A histidine on an exposed loop was the landmark of this site, with aromatic side chains of the antibody resting against it and the light chain hydrogen-bonded to its backbone. It belonged to a bacterial molybdopterin biosynthesis sulfur carrier protein, and the binder was an antibody Fv.

Target sequence: MKITVKLFAGFRDNRFKVAEQDVPEAATVSDILTALDISGPELGVALINGRHVPPEHVLVDGETLSLFPKVGGG

Starting design: VH: EVQLVQSGAEVKKPGASVKVSCKASGYLSDYDMIHWVRQAPGQGLEWIGGIVYRDGDTFYRRKFQGRVTMTADTSTSTVYMELSSLRSEDTAVYYCARSLFTSGYLDYWGQGTLVTVSS VL: DVQVTQSPSSLSASVGDRVTITCRSSESLVDTVGKNYLSWYLHKPGKAPQLLIYEGSTRASGVPDRFSGSGSGTDFTLTISSLQPEDFATYYCQQSFLFPWTFGQGTKVEIK

Structure prediction before any mutation:
Amino acid sequence: MKITVKLFAGFRDNRFKVAEQDVPEAATVSDILTALDISGPELGVALINGRHVPPEHVLVDGETLSLFPKVGGG
Amino acid sequence: EVQLVQSGAEVKKPGASVKVSCKASGYLSDYDMIHWVRQAPGQGLEWIGGIVYRDGDTFYRRKFQGRVTMTADTSTSTVYMELSSLRSEDTAVYYCARSLFTSGYLDYWGQGTLVTVSS
Amino acid sequence: DVQVTQSPSSLSASVGDRVTITCRSSESLVDTVGKNYLSWYLHKPGKAPQLLIYEGSTRASGVPDRFSGSGSGTDFTLTISSLQPEDFATYYCQQSFLFPWTFGQGTKVEIK
């Protein structure tokens, strides 16, 4: 299935701003984080179509996932 | 601390456009969103949309989609909202307000800009 | 869209009264770690809105302790323990769990 992934702030460094990703059916937000080499502690907010979702959220074909890092690094 | 200073009142005719500015006097980070909220006479607060300050990504309430454009000029620390095809029901006080996108609350507000649409 | 509904729409009260305003959401505003995406604002004519409470119950900096927020998920309450002359205003709840962000219709607190 296809998911649009948007990265914000430092998550763009050595990655991308926006990219379409081909992912297995029933992939989760956590699976995307792993594929992008983003650790759970680095994640501040994940949004699916503007809605806050947990890392366990199961992705649906055609969704847009926005990933924002934690503020302040601490 | 952030202060948001908005442009002055506007009087417009139906069908025109208005562009309201919101200038930050202080640092806006990569995590800041600037939102626009309006209040028409006798009505409550209505969220119009928001922009991720550094990245330019926007989120609009559907009823304004196609009529509203939000932009950011990071070199002048200024955000703009342009509303086109104005109608009399667009008469309102327009506020800009800041959130951290991770927090979701509006902690700093501009002073408001009255836009009057009269025929 | 998430709808948030305030009750009452208006009330009359005297200085010193305890005031309670409720906000009900059409869907839950709490995430899996217990954070509530519900805020309360005070708004006076001619002035910008002022943040009072965020995340359901956390008082914003500089807000007097007579203001408190409670509730979680779909039902939230703003309480003013002893109303002061400067508290006559319109109060709004606001959800930020899902775009579009939405405000309640407001509760006007008037002097009796």
């Amino acid at each position: 299935m296809k998911i649009t992934v948007k990265l914000f702030a430092g998550f763009r460094d050595n990655r991308f701003k926006v990219a379409e990703q081909d992912v297995p059916e029933a992939a989760t937000v956590s699976d995307i984080l792993t594929a992008l080499d983003i650790s759970g502690p680095e994640l501040g907010v994940a949004l699916i179509n503007g809605r806050h979702v947990p890392p366990e959220h199961v992705l649906v074909d055609g969704e847009t996932l926005s990933l924002f890092p934690k503020v302040g690094g601490g | 601390e952030v202060q948001l200073v908005q442009s002055g009142a506007e009087v417009k005719k139906p069908g025109a456009s208005v562009k309201v500015s919101c200038k930050a006097s202080g640092y806006l980070s990569d995590y800041d969103m600037i939102h626009w909220v309006r209040q028409a006479p006798g009505q409550g607060l209505e969220w119009i949309g928001g922009i991720v300050y550094r990245d330019g990504d926007t989120f609009y309430r559907r009823k304004f989609q196609g009529r509203v454009t939000m932009t950011a000029d990071t070199s002048t620390s200024t955000v703009y909202m342009e509303l086109s095809s104005l109608r009399s029901e667009d008469t309102a006080v327009y506020y800009c307000a800041r959130s951290l996108f991770t927090s979701g609350y509006l902690d700093y507000w501009g002073q408001g800009t009255l836009v009057t649409v009269s025929s | 869209d998430v709808q948030v509904t305030q009750s009452p729409s208006s009330l009359s009260a005297s200085v010193g009264d305890r005031v309670t305003i409720t906000c009900r959401s059409s869907e839950s505003l709490v995430d899996t770690v217990g954070k509530n995406y519900l805020s309360w604002y005070l708004h006076k004519p001619g002035k910008a809105p002022q943040l009072l409470i965020y995340e359901g119950s956390t008082r914003a900096s500089g807000v007097p302790d007579r203001f408190s927020g409670s509730g979680s998920g779909t039902d939230f309450t703003l309480t003013i323990s002893s109303l002061q002359p400067e508290d006559f205003a319109t109060y709004y709840c606001q959800q930020s769990f899902l775009f579009p962000w939405t405000f309640g219709q407001g509760t006007k607190v008037e002097i009796k």

Numbering is sequential along each chain and follows no antibody scheme, and binder residues are marked heavy or light. At the start, the light chain covered the target loop around G50, R51, H52 and P54, while the heavy chain met target F8, R12, F68, V71 and their neighbors. All structures and outcomes here came from computation, with no experimental measurement. Each candidate was built on the best design so far, called the reference, and compared with it.

The first candidate combined heavy Y31→F and heavy D55→W. The tyrosine, in CDR-H1, had rested on target A9, P69 and V71, and the aspartate, in CDR-H2, had touched target F8 and formed a salt bridge with R12. The pair was predicted to render the binder far less potent. No reliable bound arrangement emerged, so there were no new contacts to inspect. Trading a salt bridge for a bulky indole was a plausible cause, although the two replacements were not separated.

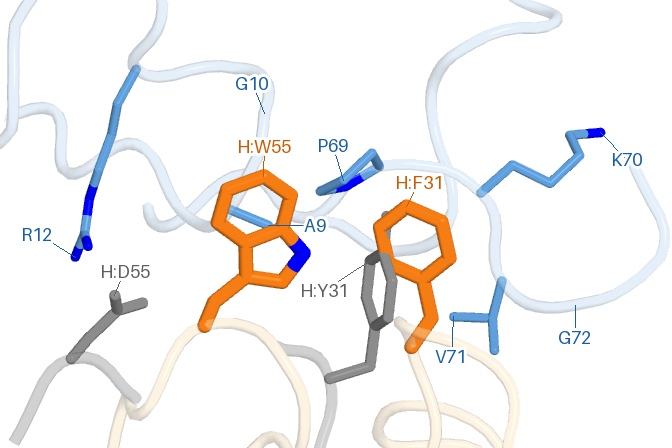
Heavy Y31→F and D55→W near target A9, R12, P69 and V71, with old side chains gray, new ones orange and target residues blue. Only one of the repeated predictions is pictured each time, with dashes for its possible hydrogen bonds; a bond that most other predictions lack is treated as absent in the text.

Light T32→Y changed a CDR-L1 threonine that lay against target P54. Predicted affinity went up, and this candidate became the reference. The tyrosine covered target P55 as well as P54, while heavy Y31 lost touch with target P69. Proline rings stack well against aromatic faces, which probably explained the gain.

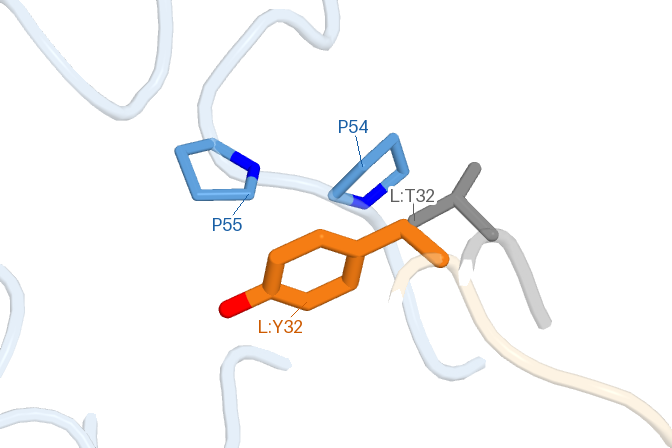
Light T32→Y beside target P54 and P55.

Heavy T102→I replaced a CDR-H3 threonine that, in the new reference, touched target G44 and V71. The computed verdict was a large impairment, and the threonine stayed. Isoleucine lay against target V45 and F68 instead, while heavy Y31 regained target P69 and heavy F101 reached target V71. The shifted contacts suggested that a larger, wholly nonpolar side chain could fit here only by changing how the antibody sat.

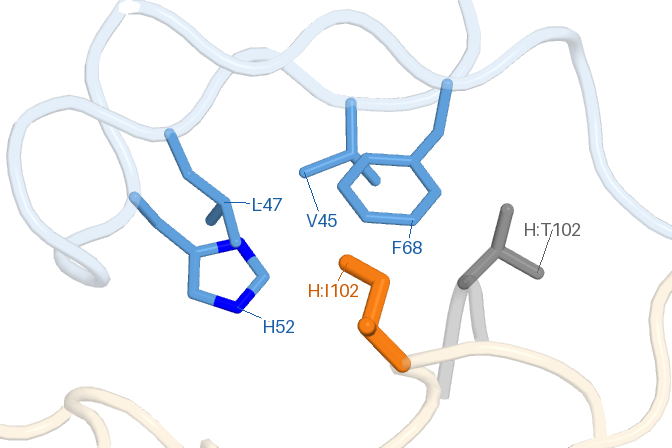
Heavy T102→I near target V45, L47, H52 and F68, with the old binder superimposed on the new pose.

Heavy Y31→V shortened a side chain that leaned on target V71. The modelled effect on binding was detrimental, so the reference was kept. Valine still reached V71, and neighboring heavy D30 picked up target A9. The contacts alone did not explain the loss, though a small branched group may have covered this surface less well than a flat ring.

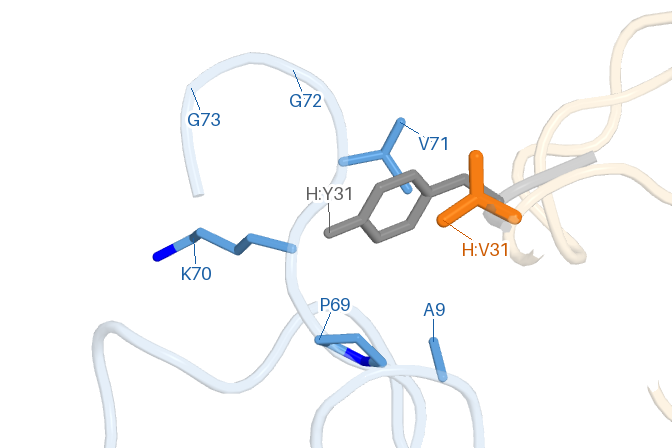
Heavy Y31→V with target A9 and the stretch from P69 to G73.

The next candidate paired heavy L100→W with heavy T102→L. Both original CDR-H3 residues touched target V71, and the threonine also met G44. With these applied, binding was predicted to be greatly reduced, and neither was kept. Tryptophan stayed on target V71, the new leucine lay against target V45, L47 and F68, and heavy D55 lost target F8. The resemblance to the isoleucine result pointed to a poor fit for larger aliphatic groups at heavy 102, but the tryptophan could have contributed.

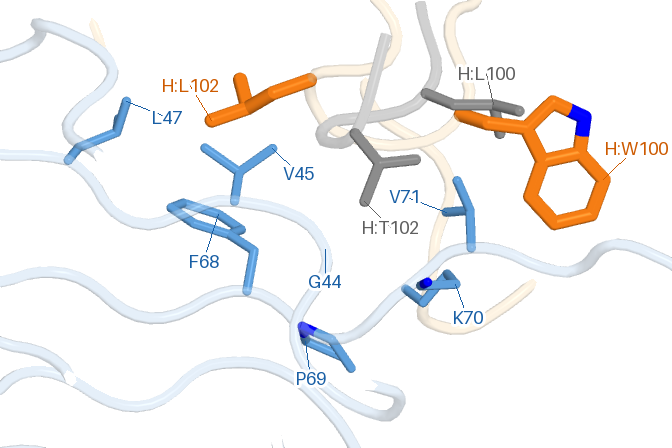
Heavy L100→W and T102→L among target G44, V45, L47, F68 and V71.

Heavy L100→I came together with light Y32→N, altering the leucine on target V71 and the tyrosine on target P54 and P55. In the prediction they rendered the binder less potent, and both were dropped. Isoleucine kept V71 and heavy Y31 regained target P69, but asparagine reached only P54. Losing the ring over the prolines seemed the likelier cause, without ruling out a cost from the isoleucine.

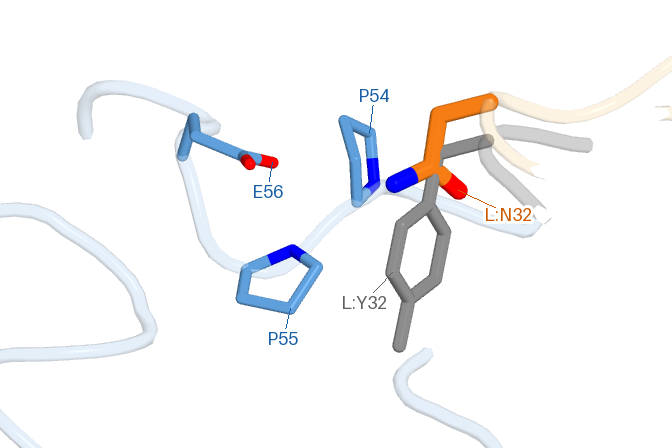
Light Y32→N beside target P54, P55 and E56.

Heavy V52→M lengthened a CDR-H2 residue that sat against target F8. Predicted affinity stayed about the same, and the reference kept its valine. Methionine touched target F68 in addition to F8. Its flexible chain suits aromatic neighbors, but the cost of holding it still may have offset the extra contact.

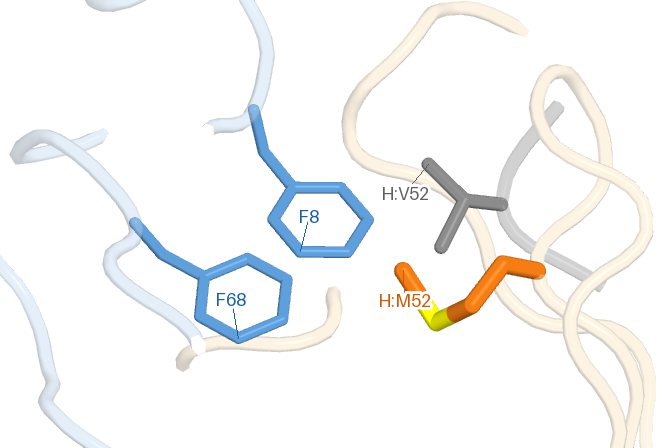
Heavy V52→M with target F8 and F68.

Light L98→A trimmed a CDR-L3 leucine that rested on target R51. The computed verdict was an improvement, and the alanine joined light Y32 in the reference. Contact with R51 persisted and nothing changed elsewhere, so the contacts offered no clear explanation. Possibly the smaller group left more room for the arginine, or for the backbone hydrogen bonds made by the flanking light F97 and F99.

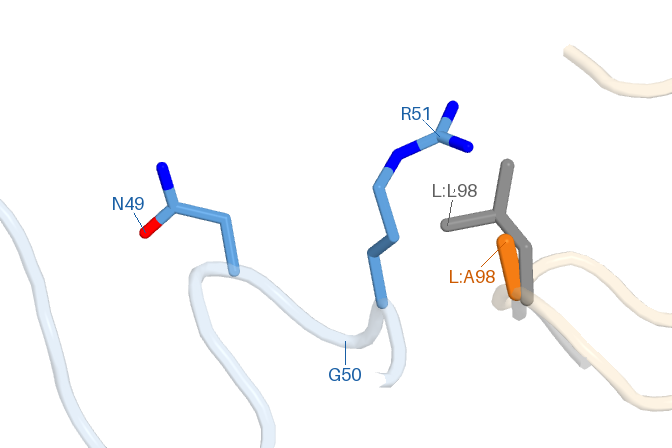
Light L98→A next to target N49, G50 and R51.

Heavy F101→N put a small amide in place of the CDR-H3 ring that lay against target F68. The predicted effect was strongly detrimental, and the phenylalanine was retained. Asparagine still touched F68, but heavy T102 exchanged target V71 for F68, and heavy D57 lost a salt bridge to target K6. A polar group was probably a poor substitute for ring-to-ring packing on this hydrophobic patch.

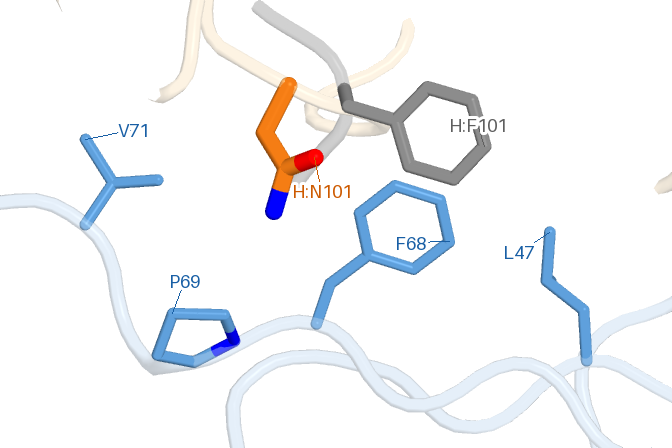
Heavy F101→N among target L47, F68, P69 and V71.

Light Y32→I placed a branched aliphatic residue where tyrosine spanned target P54 and P55. With it applied, modelled binding was reduced, so tyrosine stayed. Isoleucine touched only P54, although light F99 gained target L47. Threonine and asparagine had also fallen short of P55, which suggested that the reach and flat face of the ring mattered more than hydrophobicity alone.

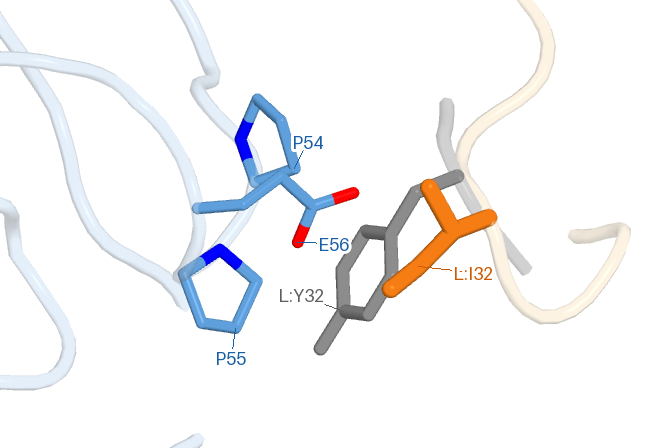
Light Y32→I beside target P54, P55 and E56.

Heavy F101→Y added a hydroxyl to the ring on target F68. It was predicted to leave the binder about equally potent and was not carried forward. Tyrosine touched target F68 and P69, light F99 gained target L47, and heavy Y31 lost target A9. Keeping the ring apparently preserved what mattered, with the hydroxyl tolerated but of little use.

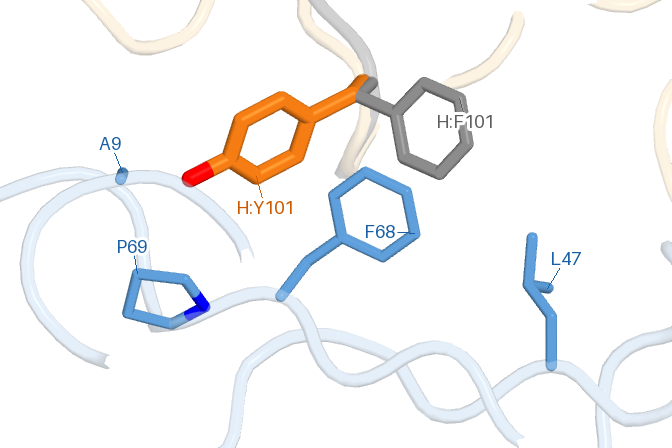
Heavy F101→Y among target A9, L47, F68 and P69.

Light S96→E introduced a negative charge at a CDR-L3 position that only grazed target H52. Predicted affinity was essentially unchanged, as was the reference. Glutamate made similarly marginal contact with the histidine and seemed to find no partner for its charge.

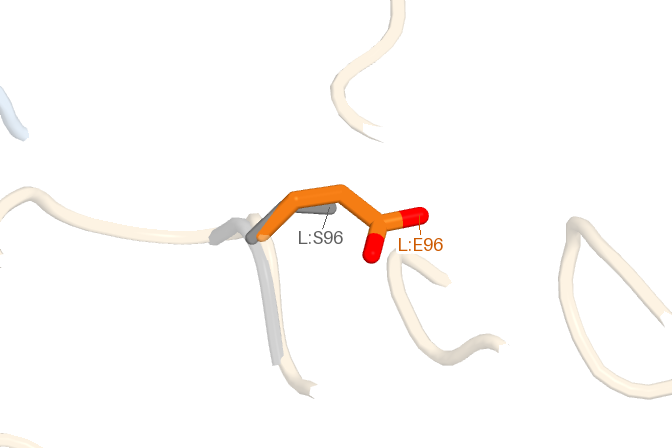
Light S96→E, with no target residue near enough to be drawn.

Another candidate combined heavy D30→K with light V33→R. The CDR-H1 aspartate touched target A9, while the CDR-L1 valine had no consistent contact with the target. The computed verdict was an improvement, and both replacements entered the reference. Lysine stayed on A9, and arginine hydrogen-bonded to the backbone of target L43 and G44. Heavy D55 also gained a hydrogen bond to the backbone of target A9, and light F99 reached target L47. Arginine's length and hydrogen-bond donors suit exposed carbonyls, making it a plausible contributor, but neither replacement was tested alone.

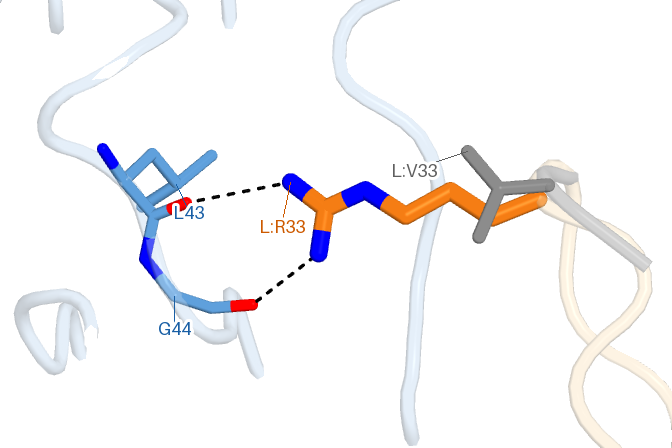
Light V33→R with target L43 and G44.

Light S96→R put a long, positive side chain in place of the serine at the fringe of target H52. The modelled effect was detrimental, and serine remained. Arginine hardly engaged the histidine either. Meanwhile heavy T102 traded target G44 and V45 for L47, and heavy D55 lost its hydrogen bond to target A9. Since glutamate had been tolerated, arginine's greater length or opposite charge may have disturbed the neighboring loops.

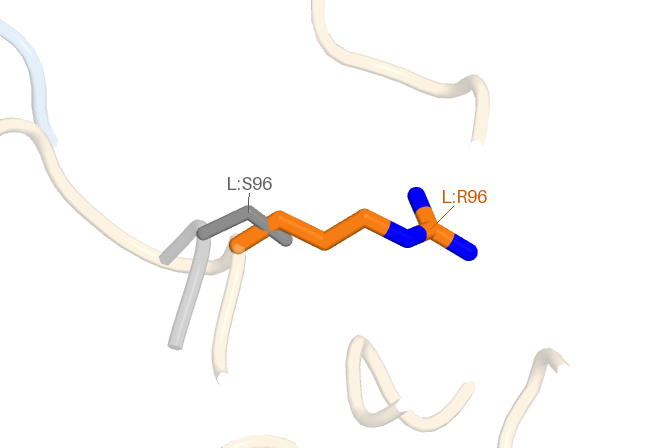
Light S96→R, with no target residue within drawing distance.

Light Y37→S and light F99→M removed two rings together. The CDR-L1 tyrosine lay against target H52, and the CDR-L3 phenylalanine touched target L47 and G50, with a backbone-to-backbone hydrogen bond to G50. With both applied, predicted binding was roughly maintained, and the reference stood. Serine made no lasting target contact, while methionine lost L47 but kept the contact and hydrogen bond with G50. The backbone at light 99 may therefore have mattered more than its side chain.

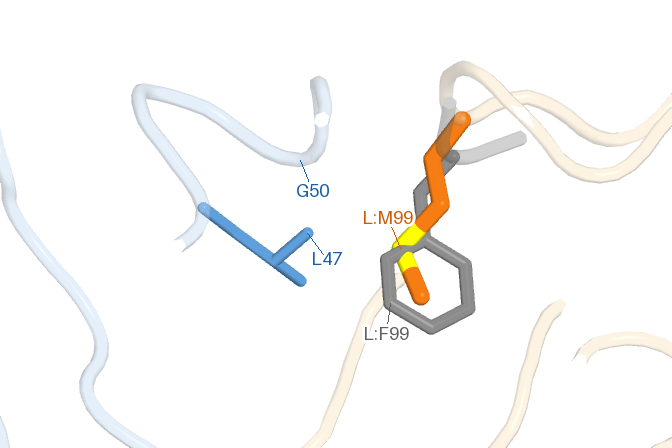
Light F99→M beside target L47 and G50.

Heavy F101→E brought a charge to the position whose ring now touched target A9, F68 and P69. It was predicted to render the binder less potent and was not kept. Glutamate retained only F68, heavy T102 also met F68, and heavy D55 lost its hydrogen bond to target A9. Burying a carboxylate against nonpolar residues was probably costly, in keeping with the preference for a ring here.

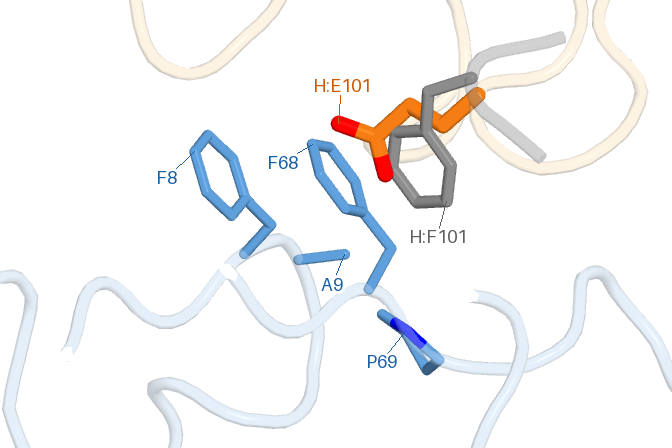
Heavy F101→E among target F8, A9, F68 and P69.

Heavy Y31→H was paired with light F99→V. The tyrosine now rested on target V71 and G72, and the phenylalanine on target L47 and G50. Predicted affinity stayed about level, so neither was adopted. Histidine kept only V71, valine lost L47 but preserved the G50 contact and backbone hydrogen bond, and light R33 gained a hydrogen bond to the backbone of target G40. Unless opposing effects cancelled, a smaller ring sufficed at heavy 31 and light 99 again tolerated a different side chain.

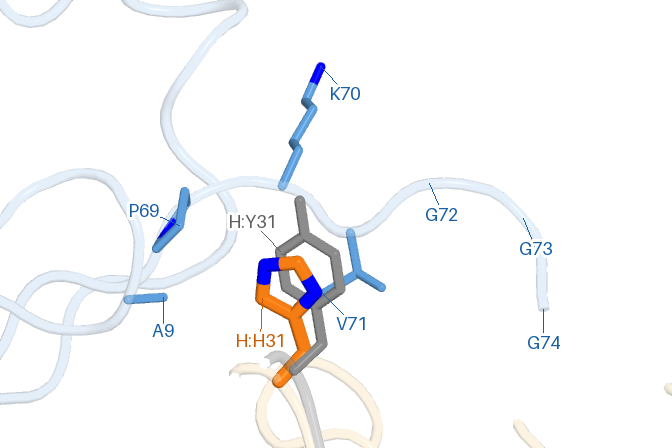
Heavy Y31→H with target A9 and the stretch from P69 to G74.

The best design overall carried heavy D30→K with light T32→Y, V33→R and L98→A. It was predicted to bind far better than the start, and its interface was modelled with confidence.

Final design: VH: EVQLVQSGAEVKKPGASVKVSCKASGYLSKYDMIHWVRQAPGQGLEWIGGIVYRDGDTFYRRKFQGRVTMTADTSTSTVYMELSSLRSEDTAVYYCARSLFTSGYLDYWGQGTLVTVSS VL: DVQVTQSPSSLSASVGDRVTITCRSSESLVDYRGKNYLSWYLHKPGKAPQLLIYEGSTRASGVPDRFSGSGSGTDFTLTISSLQPEDFATYYCQQSFAFPWTFGQGTKVEIK

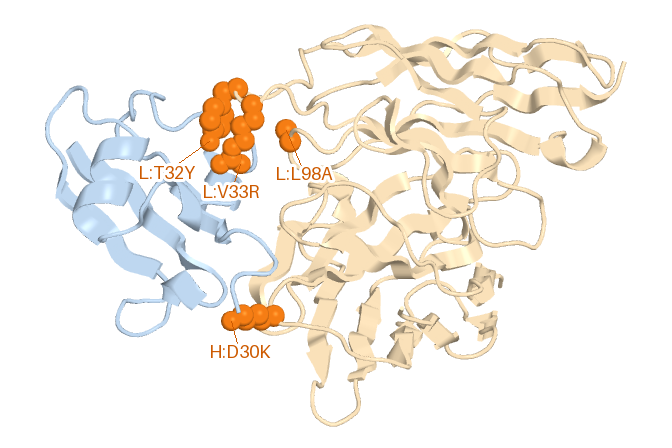
The whole final complex, with the target pale blue, the binder pale orange and the side chains that differ from the start as orange spheres.

For this target, the predictions favored an aromatic ring at heavy 101, either phenylalanine or tyrosine, against target F68, and a tyrosine at light 32 across target P54 and P55. They favored small residues at two other positions: threonine at heavy 102, near target G44, V45 and V71, and alanine at light 98, beside target R51. Arginine at light 33, reaching the backbone of target L43 and G44, was favored in combination with lysine at heavy 30, and heavy 31 appeared to prefer a ring next to target V71.

The best model also kept salt bridges from heavy D55 and D57 to target R12 and from light E27 to target R51, along with backbone hydrogen bonds from light F97 and F99 to target H52 and G50, though none of these was tested in isolation. Heavy 52 and light 37 and 99 looked more forgiving in their side chains. The predictions argued against asparagine or glutamate at heavy 101, larger aliphatic residues at heavy 102, shorter residues at light 32, valine at heavy 31, arginine at light 96 and, less certainly, tryptophan in place of heavy D55.